The target was 6-carboxy-5,6,7,8-tetrahydropterin synthase from Acidobacteriota, and the binder was an 86-residue minibinder.

Target sequence: MYEVMIEEEFSAAHALRGYRGKCENMHGHNWKVEVYVRGEQLDQVGMLVDFKELKAATRRVMTYLDHQNLNELKPFDIEMNPSSEHLAGFILHKVAEEISDDRVNVYKVRVWETPSTCATYETTS

Starting binder: RVIYNLSEFDEDFQNFAVIARVGLKKLKGEPEPKGVSLDEFLEALKQFYSEEEIKEIFKKLIKRHGLKSSEDLLEALVQYWERRNQ

Structure prediction before any mutation:
Amino acid sequence: MYEVMIEEEFSAAHALRGYRGKCENMHGHNWKVEVYVRGEQLDQVGMLVDFKELKAATRRVMTYLDHQNLNELKPFDIEMNPSSEHLAGFILHKVAEEISDDRVNVYKVRVWETPSTCATYETTS
Amino acid sequence: RVIYNLSEFDEDFQNFAVIARVGLKKLKGEPEPKGVSLDEFLEALKQFYSEEEIKEIFKKLIKRHGLKSSEDLLEALVQYWERRNQ
């Protein structure tokens, strides 16, 4: 099993709508994003995926999120809070649409809300 | 032009810089940081804060970071954006 990882980033504002907590104030963060791909087979030149293609797919998702109020963006604009956990899942899904196939799987995304705190979403398959 | 040592500016400054740029993007699309007046900056922040909240944030950041005026704070924010766009 081979694995590759790339890093990207975006900056945005968000607020977590309190259900029982108190995340009412808007906050700005510079998120670091890690995207992980796994697979059993390399291509004919010995790569799992082309890093430039993986970064480009990830950057398209970053462009959607960057310098936005996340609470106004789908899918975070009604009920889903734009938490780091939900962002990790959203980014994984969007990158996987472009990159994942029968040979390679975008299986994990980690987002760092600060240099010392992160949330991870990992698929079971 | 005064060049600020932004490594000494804390997380409150950084969070505020991100929110300010989000607000400017909503009002003006994709503005260049250097083209922003203090009045436009204040208008952008009113999307997220009351006028009294903005005054308190300005006062706190100006004092904490040894700045002399709101114009100096705007210049520091402009420099922060320029460096992050590189």

Every structure and binding effect here was computed rather than measured, and could be mistaken.

The first round tried Phe48→His in the binder's second helix, where the phenylalanine lay against the target's Met26. Applied to the parent, meaning the best design so far, the change was predicted to disfavor binding. Histidine only grazed Met26 and Asn69, although the binder's Arg84 gained a hydrogen bond to the target's Ser11. A smaller, more polar ring was probably a poorer partner for methionine.

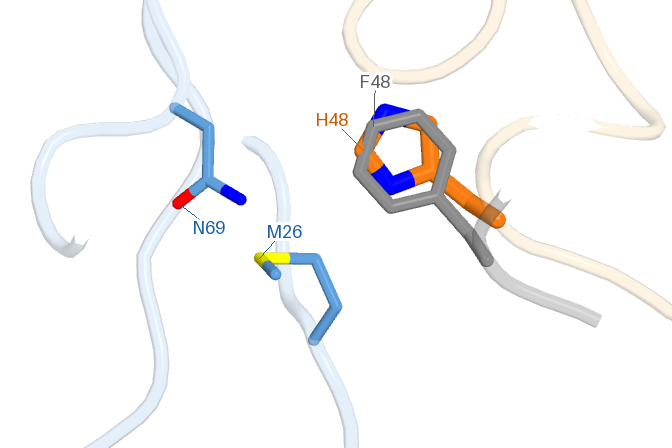
Phe48→His near the target's Met26 and Asn69, with the old side chain gray, the new one orange and target residues blue. These views use one predicted model apiece and draw its polar contacts as dashes; the text goes by what most predictions agree on, which may be fewer bonds.

Next came Val22→Gly + Lys25→Thr, both in the first helix. Valine nestled among the target's Ala13, His67, Gln68 and Asn69, while lysine touched His67 and hydrogen-bonded to the backbone of Asp66. The variant showed far poorer predicted binding. It had no reliable placement on the target. Lost packing, a lost hydrogen bond and glycine's tendency to loosen helices could all have contributed.

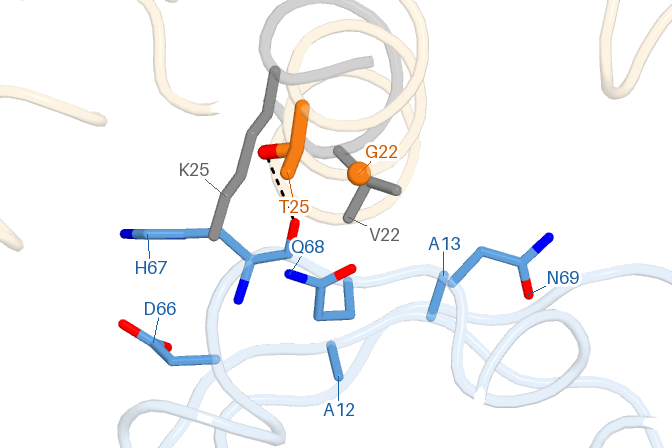
Val22→Gly + Lys25→Thr beside target residues including Ala13, Asp66 and His67.

Round three made the single change Lys25→Leu, replacing the side chain that reached the target's Asp66 and His67. When it was introduced into the parent, modelled binding was weakened. Leucine kept the His67 contact but could not donate a hydrogen bond to Asp66, suggesting that lysine's polar tip mattered. Elsewhere, the binder's Arg21 gained a hydrogen bond to His67, and its Arg84 lost one to Asn30.

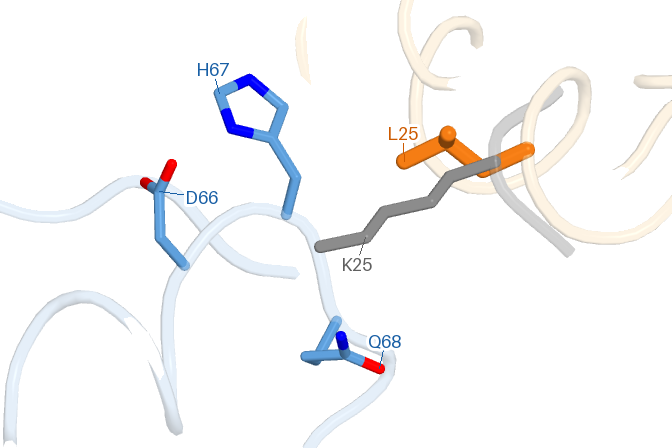
Lys25→Leu with the target's Asp66, His67 and Gln68.

Val18→Glu + Val22→Ala changed neighboring turns of the first helix. Val18 rested on the target's Ser11, Ala12 and Gly28, and Val22 on the patch around His67. In this model, the pair appeared to leave the binder much worse at binding. No dependable complex emerged. Burying a charge at 18 or leaving a cavity at 22 could each have been costly.

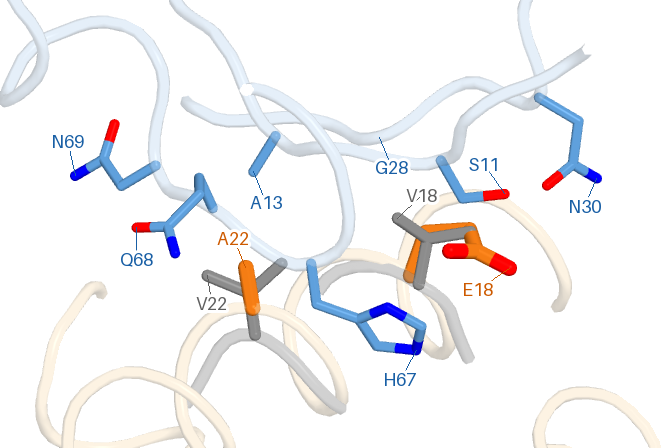
Val18→Glu + Val22→Ala with target residues including Ser11, Gly28 and His67.

Consider Arg21→Leu, at a first-helix position that leaned on the target's His67. It tended to worsen predicted binding. Leucine still met His67, and the binder even gained contacts, from Ile19 to Gly28 and from Arg84 to Ser11, so the contacts did not explain the result.

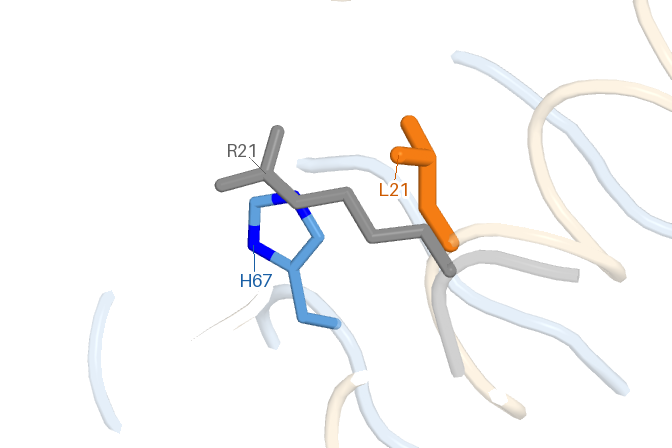
Arg21→Leu beside the target's His67.

Round six tried Val22→Leu, lengthening the side chain enclosed by the target's Ala13, His67, Gln68 and Asn69. Here is what that did to the binder: it sharply lowered computed affinity. The binder's position on the target became uncertain. Because both residues are hydrophobic, the likely problem was shape, with leucine reaching too far for a snug site.

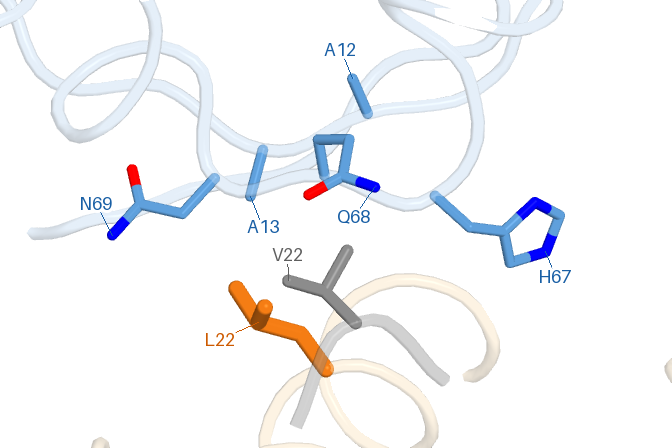
Val22→Leu among the target's Ala12, Ala13, His67, Gln68 and Asn69.

Lys25→Leu + Lys26→Glu replaced adjacent lysines in the first helix. Lys25 contacted the target's Asp66 and His67, and Lys26 formed a salt bridge with Glu72. Applied to the parent, the pair disfavored binding in the prediction. Leu25 again kept only His67, the binder's Arg84 again lost its hydrogen bond to Asn30, and Glu26 put a negative charge beside Glu72. Repulsion was plausible, but Lys25→Leu had been unfavorable alone, so the cost of reversing the charge was unclear.

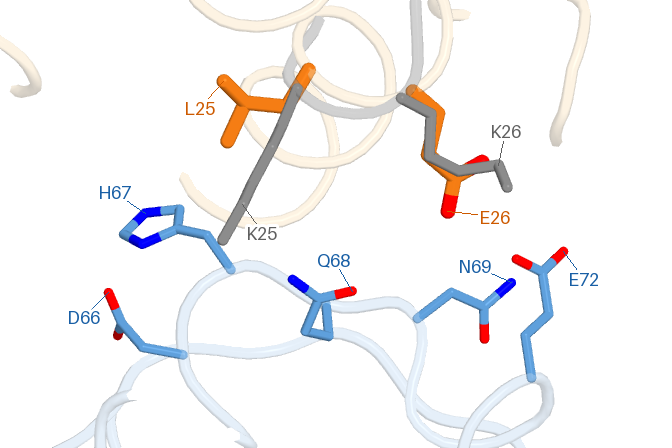
Lys25→Leu + Lys26→Glu near the target's Asp66, His67 and Glu72.

Then came Arg21→Tyr + Arg84→Tyr. Arg21 touched the target's His67, while Arg84, in the fourth helix, made a salt bridge with Glu9 and both lay against and hydrogen-bonded to Asn30. This variant showed poorer modelled binding. Tyr21 stayed against His67, but Tyr84 found no lasting partner. The binder's Lys25 also lost its contacts, while Glu11, Ile19 and Tyr49 gained new ones. Losing the charge pair was one possible cause amid this rearrangement.

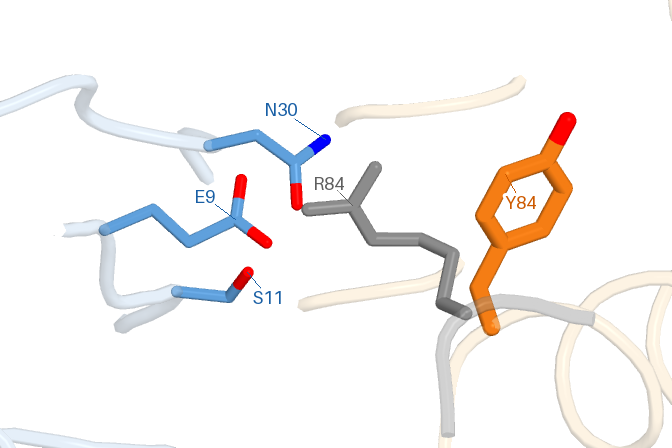
Arg84→Tyr with the target's Glu9, Ser11 and Asn30.

Round nine tested Val18→Leu, where valine covered the target's Ser11, Ala12 and Gly28. With this change in the parent, predicted binding was weakened. Leucine shifted toward Gly28, His29 and Asn30, and the binder's Asn15 picked up a hydrogen bond to His27. The longer side chain apparently could not settle against Ser11 and Ala12 as valine had.

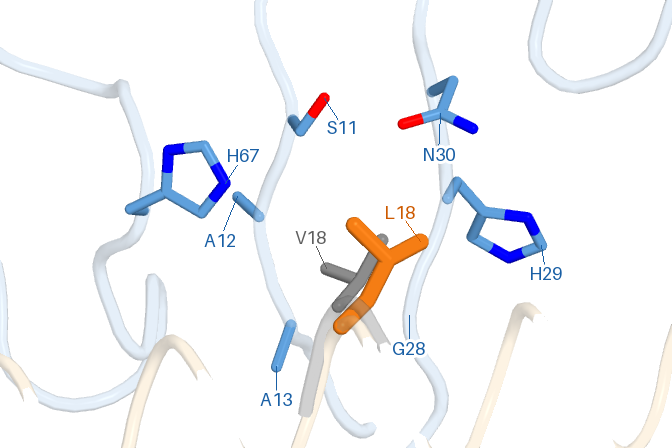
Val18→Leu with target residues including Ser11, Ala12, Gly28, His29 and Asn30.

Phe48→His + Arg84→Lys altered the binder's ring against Met26 and its arginine spanning Glu9 and Asn30. In this model, the pair appeared to leave the binder worse at binding. Histidine again only brushed Met26. Lysine preserved the salt bridge with Glu9 but let go of Asn30, perhaps because it lacks arginine's broad, hydrogen-bonding head. Since Phe48→His had been unfavorable alone, lysine's share was unknown.

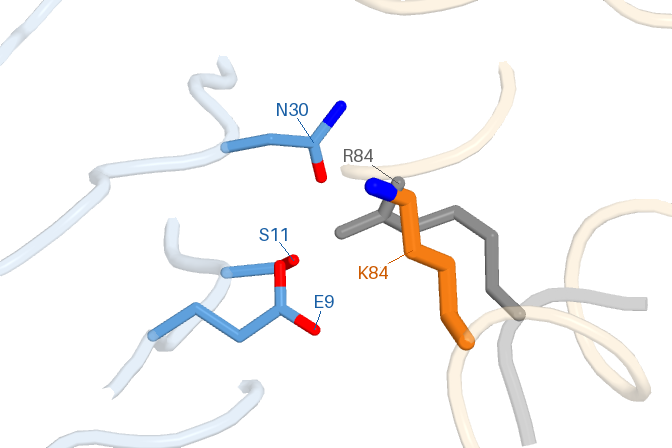
Arg84→Lys with the target's Glu9, Ser11 and Asn30.

Now consider Ile19→Thr + Val22→Asn. In the first helix, isoleucine lay across the target's Met26 and His27, and valine occupied the site between Ala13 and the His67 loop. The pair tended to worsen predicted binding severely. No trustworthy bound arrangement was found. Both changes put polar groups where hydrocarbon had fitted, which probably carried a cost for shedding water, though neither was tested alone.

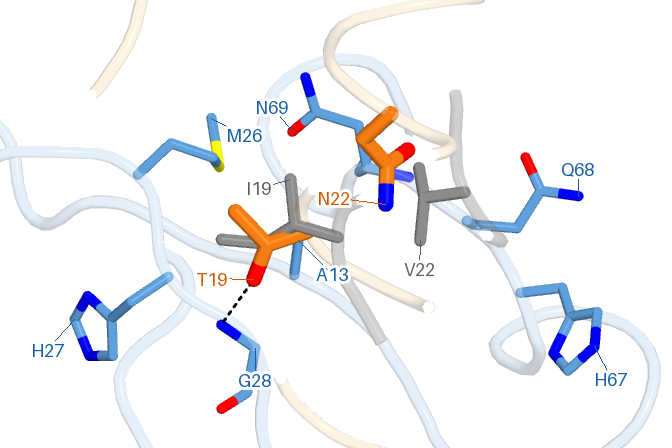
Ile19→Thr + Val22→Asn with target residues including Met26, His27 and His67.

Round twelve made Val22→Ile, adding one carbon to the side chain facing the target's Ala13, His67, Gln68 and Asn69. What did that do to the binder? It lowered computed affinity, though less drastically than leucine had. Isoleucine gained Ala12 and lost Asn69. The binder's Glu11 reached Thr114, but Lys25 lost both partners and Arg84 no longer rested on Asn30. Keeping valine's branching near the backbone may have preserved the fit, while the extra bulk nudged the helix.

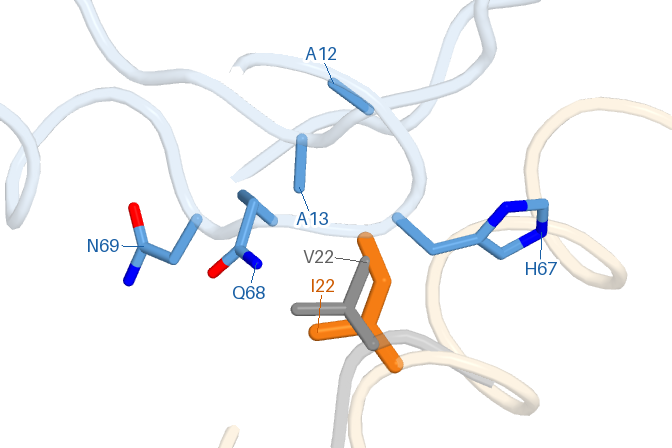
Val22→Ile among the target's Ala12, Ala13, His67, Gln68 and Asn69.

Val22→Thr + Arg84→Leu replaced both the valine beside the target's His67 loop and the arginine paired with Glu9 and Asn30. Applied to the parent, these changes strongly disfavored modelled binding. The complex could not be placed with confidence. Threonine has valine's shape but is polar, and leucine cannot form a salt bridge, so either or both might have been responsible.

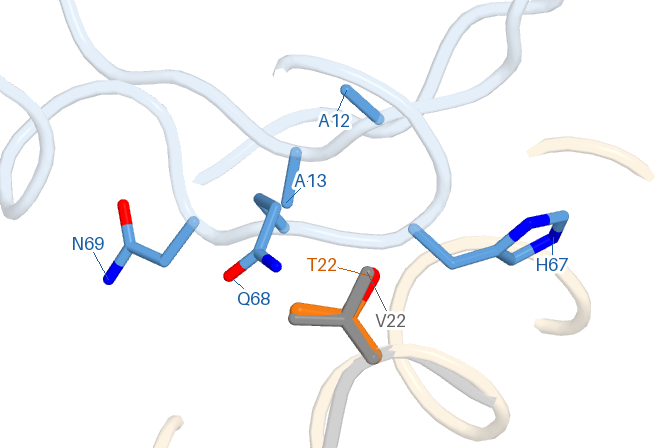
Val22→Thr, with the variant laid onto the parent's pose, near the target's Ala13, His67, Gln68 and Asn69.

Arg84→Asn was a single change to the binder's link with Glu9 and Asn30. The variant showed poorer predicted binding. Asparagine held no persistent contact with the target. The binder's Val18, Phe48 and Gln86 gained contacts, while Val22 lost Asn69. As with tyrosine, a neutral side chain left Glu9 without its partner, suggesting that this position needed both reach and positive charge.

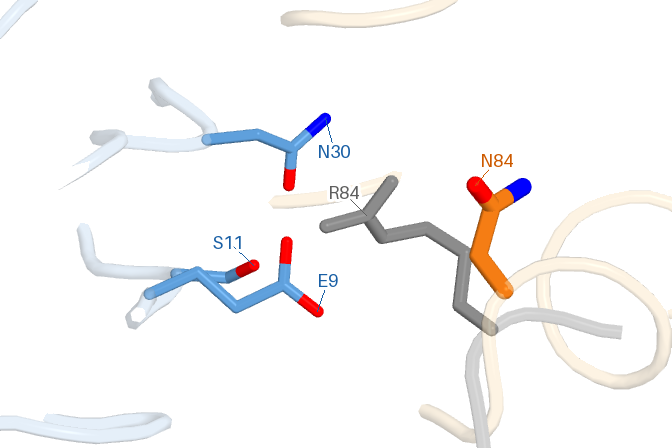
Arg84→Asn with the target's Glu9, Ser11 and Asn30.

Round fifteen combined Asn15→Thr + Arg21→Ala in the first helix. Asparagine only skimmed the target's Gly28, and arginine leaned on His67. When the pair was introduced into the parent, predicted binding was improved, and the variant became the new parent. Thr15 met His27 and hydrogen-bonded to the backbone of Gly28. Ala21 made little contact with His67, which the binder's Pro31 and Trp81 now touched. Phe48 also reached Asn69, while Arg84 lost its hydrogen bond to Asn30. The new backbone bond, extra room around His67, or both could have explained the gain.

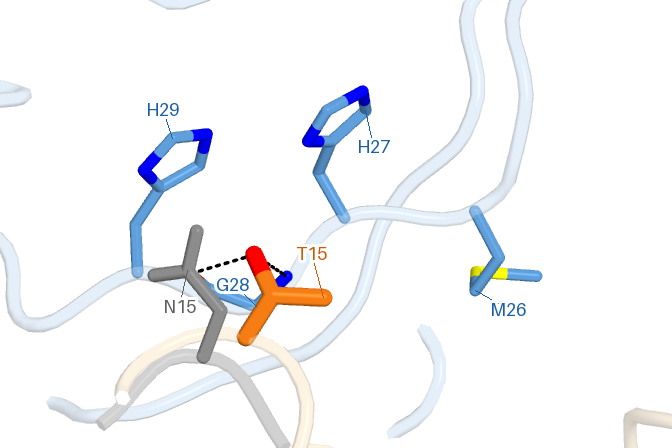
Asn15→Thr with the target's Met26, His27, Gly28 and His29.

Thr15→Ser then removed a methyl group from the residue touching the target's His27 and bonding to Gly28. In this model, the change appeared to leave the binder better at binding, and it was kept. Serine retained the backbone hydrogen bond and sat against Gly28 instead of His27. The hydroxyl was probably the useful part, and the smaller side chain may have allowed a closer approach.

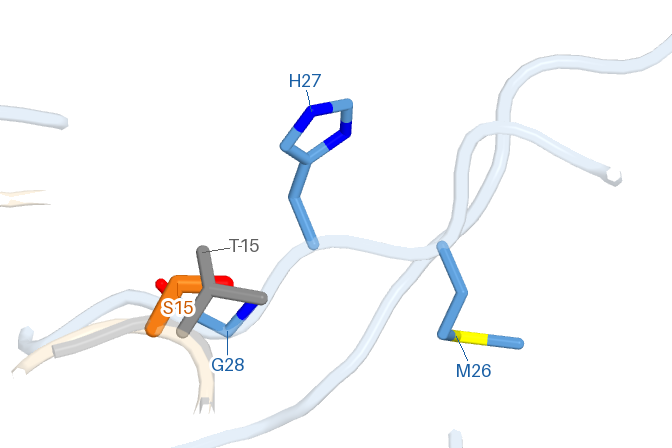
Thr15→Ser with the target's Met26, His27 and Gly28.

That variant was the best overall. It differed from the start by Asn15→Ser + Arg21→Ala, and had far better predicted binding and a confidently modelled interface.

Final binder: RVIYNLSEFDEDFQSFAVIAAVGLKKLKGEPEPKGVSLDEFLEALKQFYSEEEIKEIFKKLIKRHGLKSSEDLLEALVQYWERRNQ

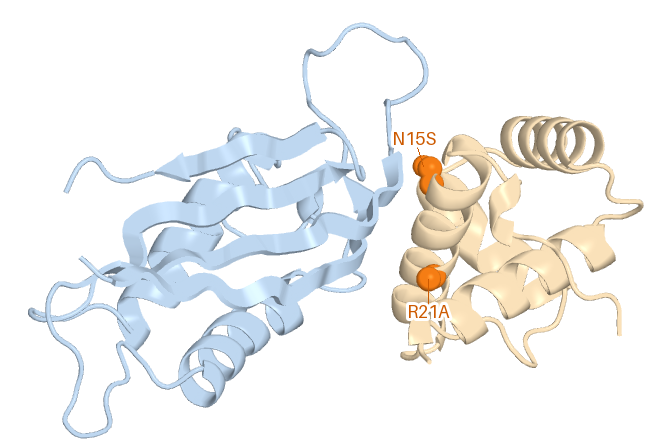
The whole final complex, with the target pale blue, the binder pale orange and the side chains that differ from the start as orange spheres.

For this target, the predictions favored a closely fitting first helix. They preferred a small hydroxyl side chain at binder position 15, bonding to the Gly28 backbone, and compact valines at 18 and 22, against the Ser11–Ala12 strand and the His67 loop. Position 22 looked especially sensitive, since even isoleucine was unfavorable. The target's Met26 was covered by hydrophobic Ile19 and Phe48. Alanine suited position 21, with Pro31 and Trp81 meeting His67, although it was never tested alone.

Around that core, the predictions favored long, positive side chains: Lys25 for the Asp66 backbone, Arg84 for Glu9 and, less certainly, Lys26 for Glu72. The binder's Tyr80 hydrogen-bonded to Asn30 but was never varied. The modelled results argued against extra bulk at 18 or 22, leucine at 21, histidine at 48 and neutral residues at 25 or 84. On the weaker evidence of paired changes, they also argued against shrinking Val22, putting polar groups at 18, 19 or 22, and placing an acid beside the target's Glu72.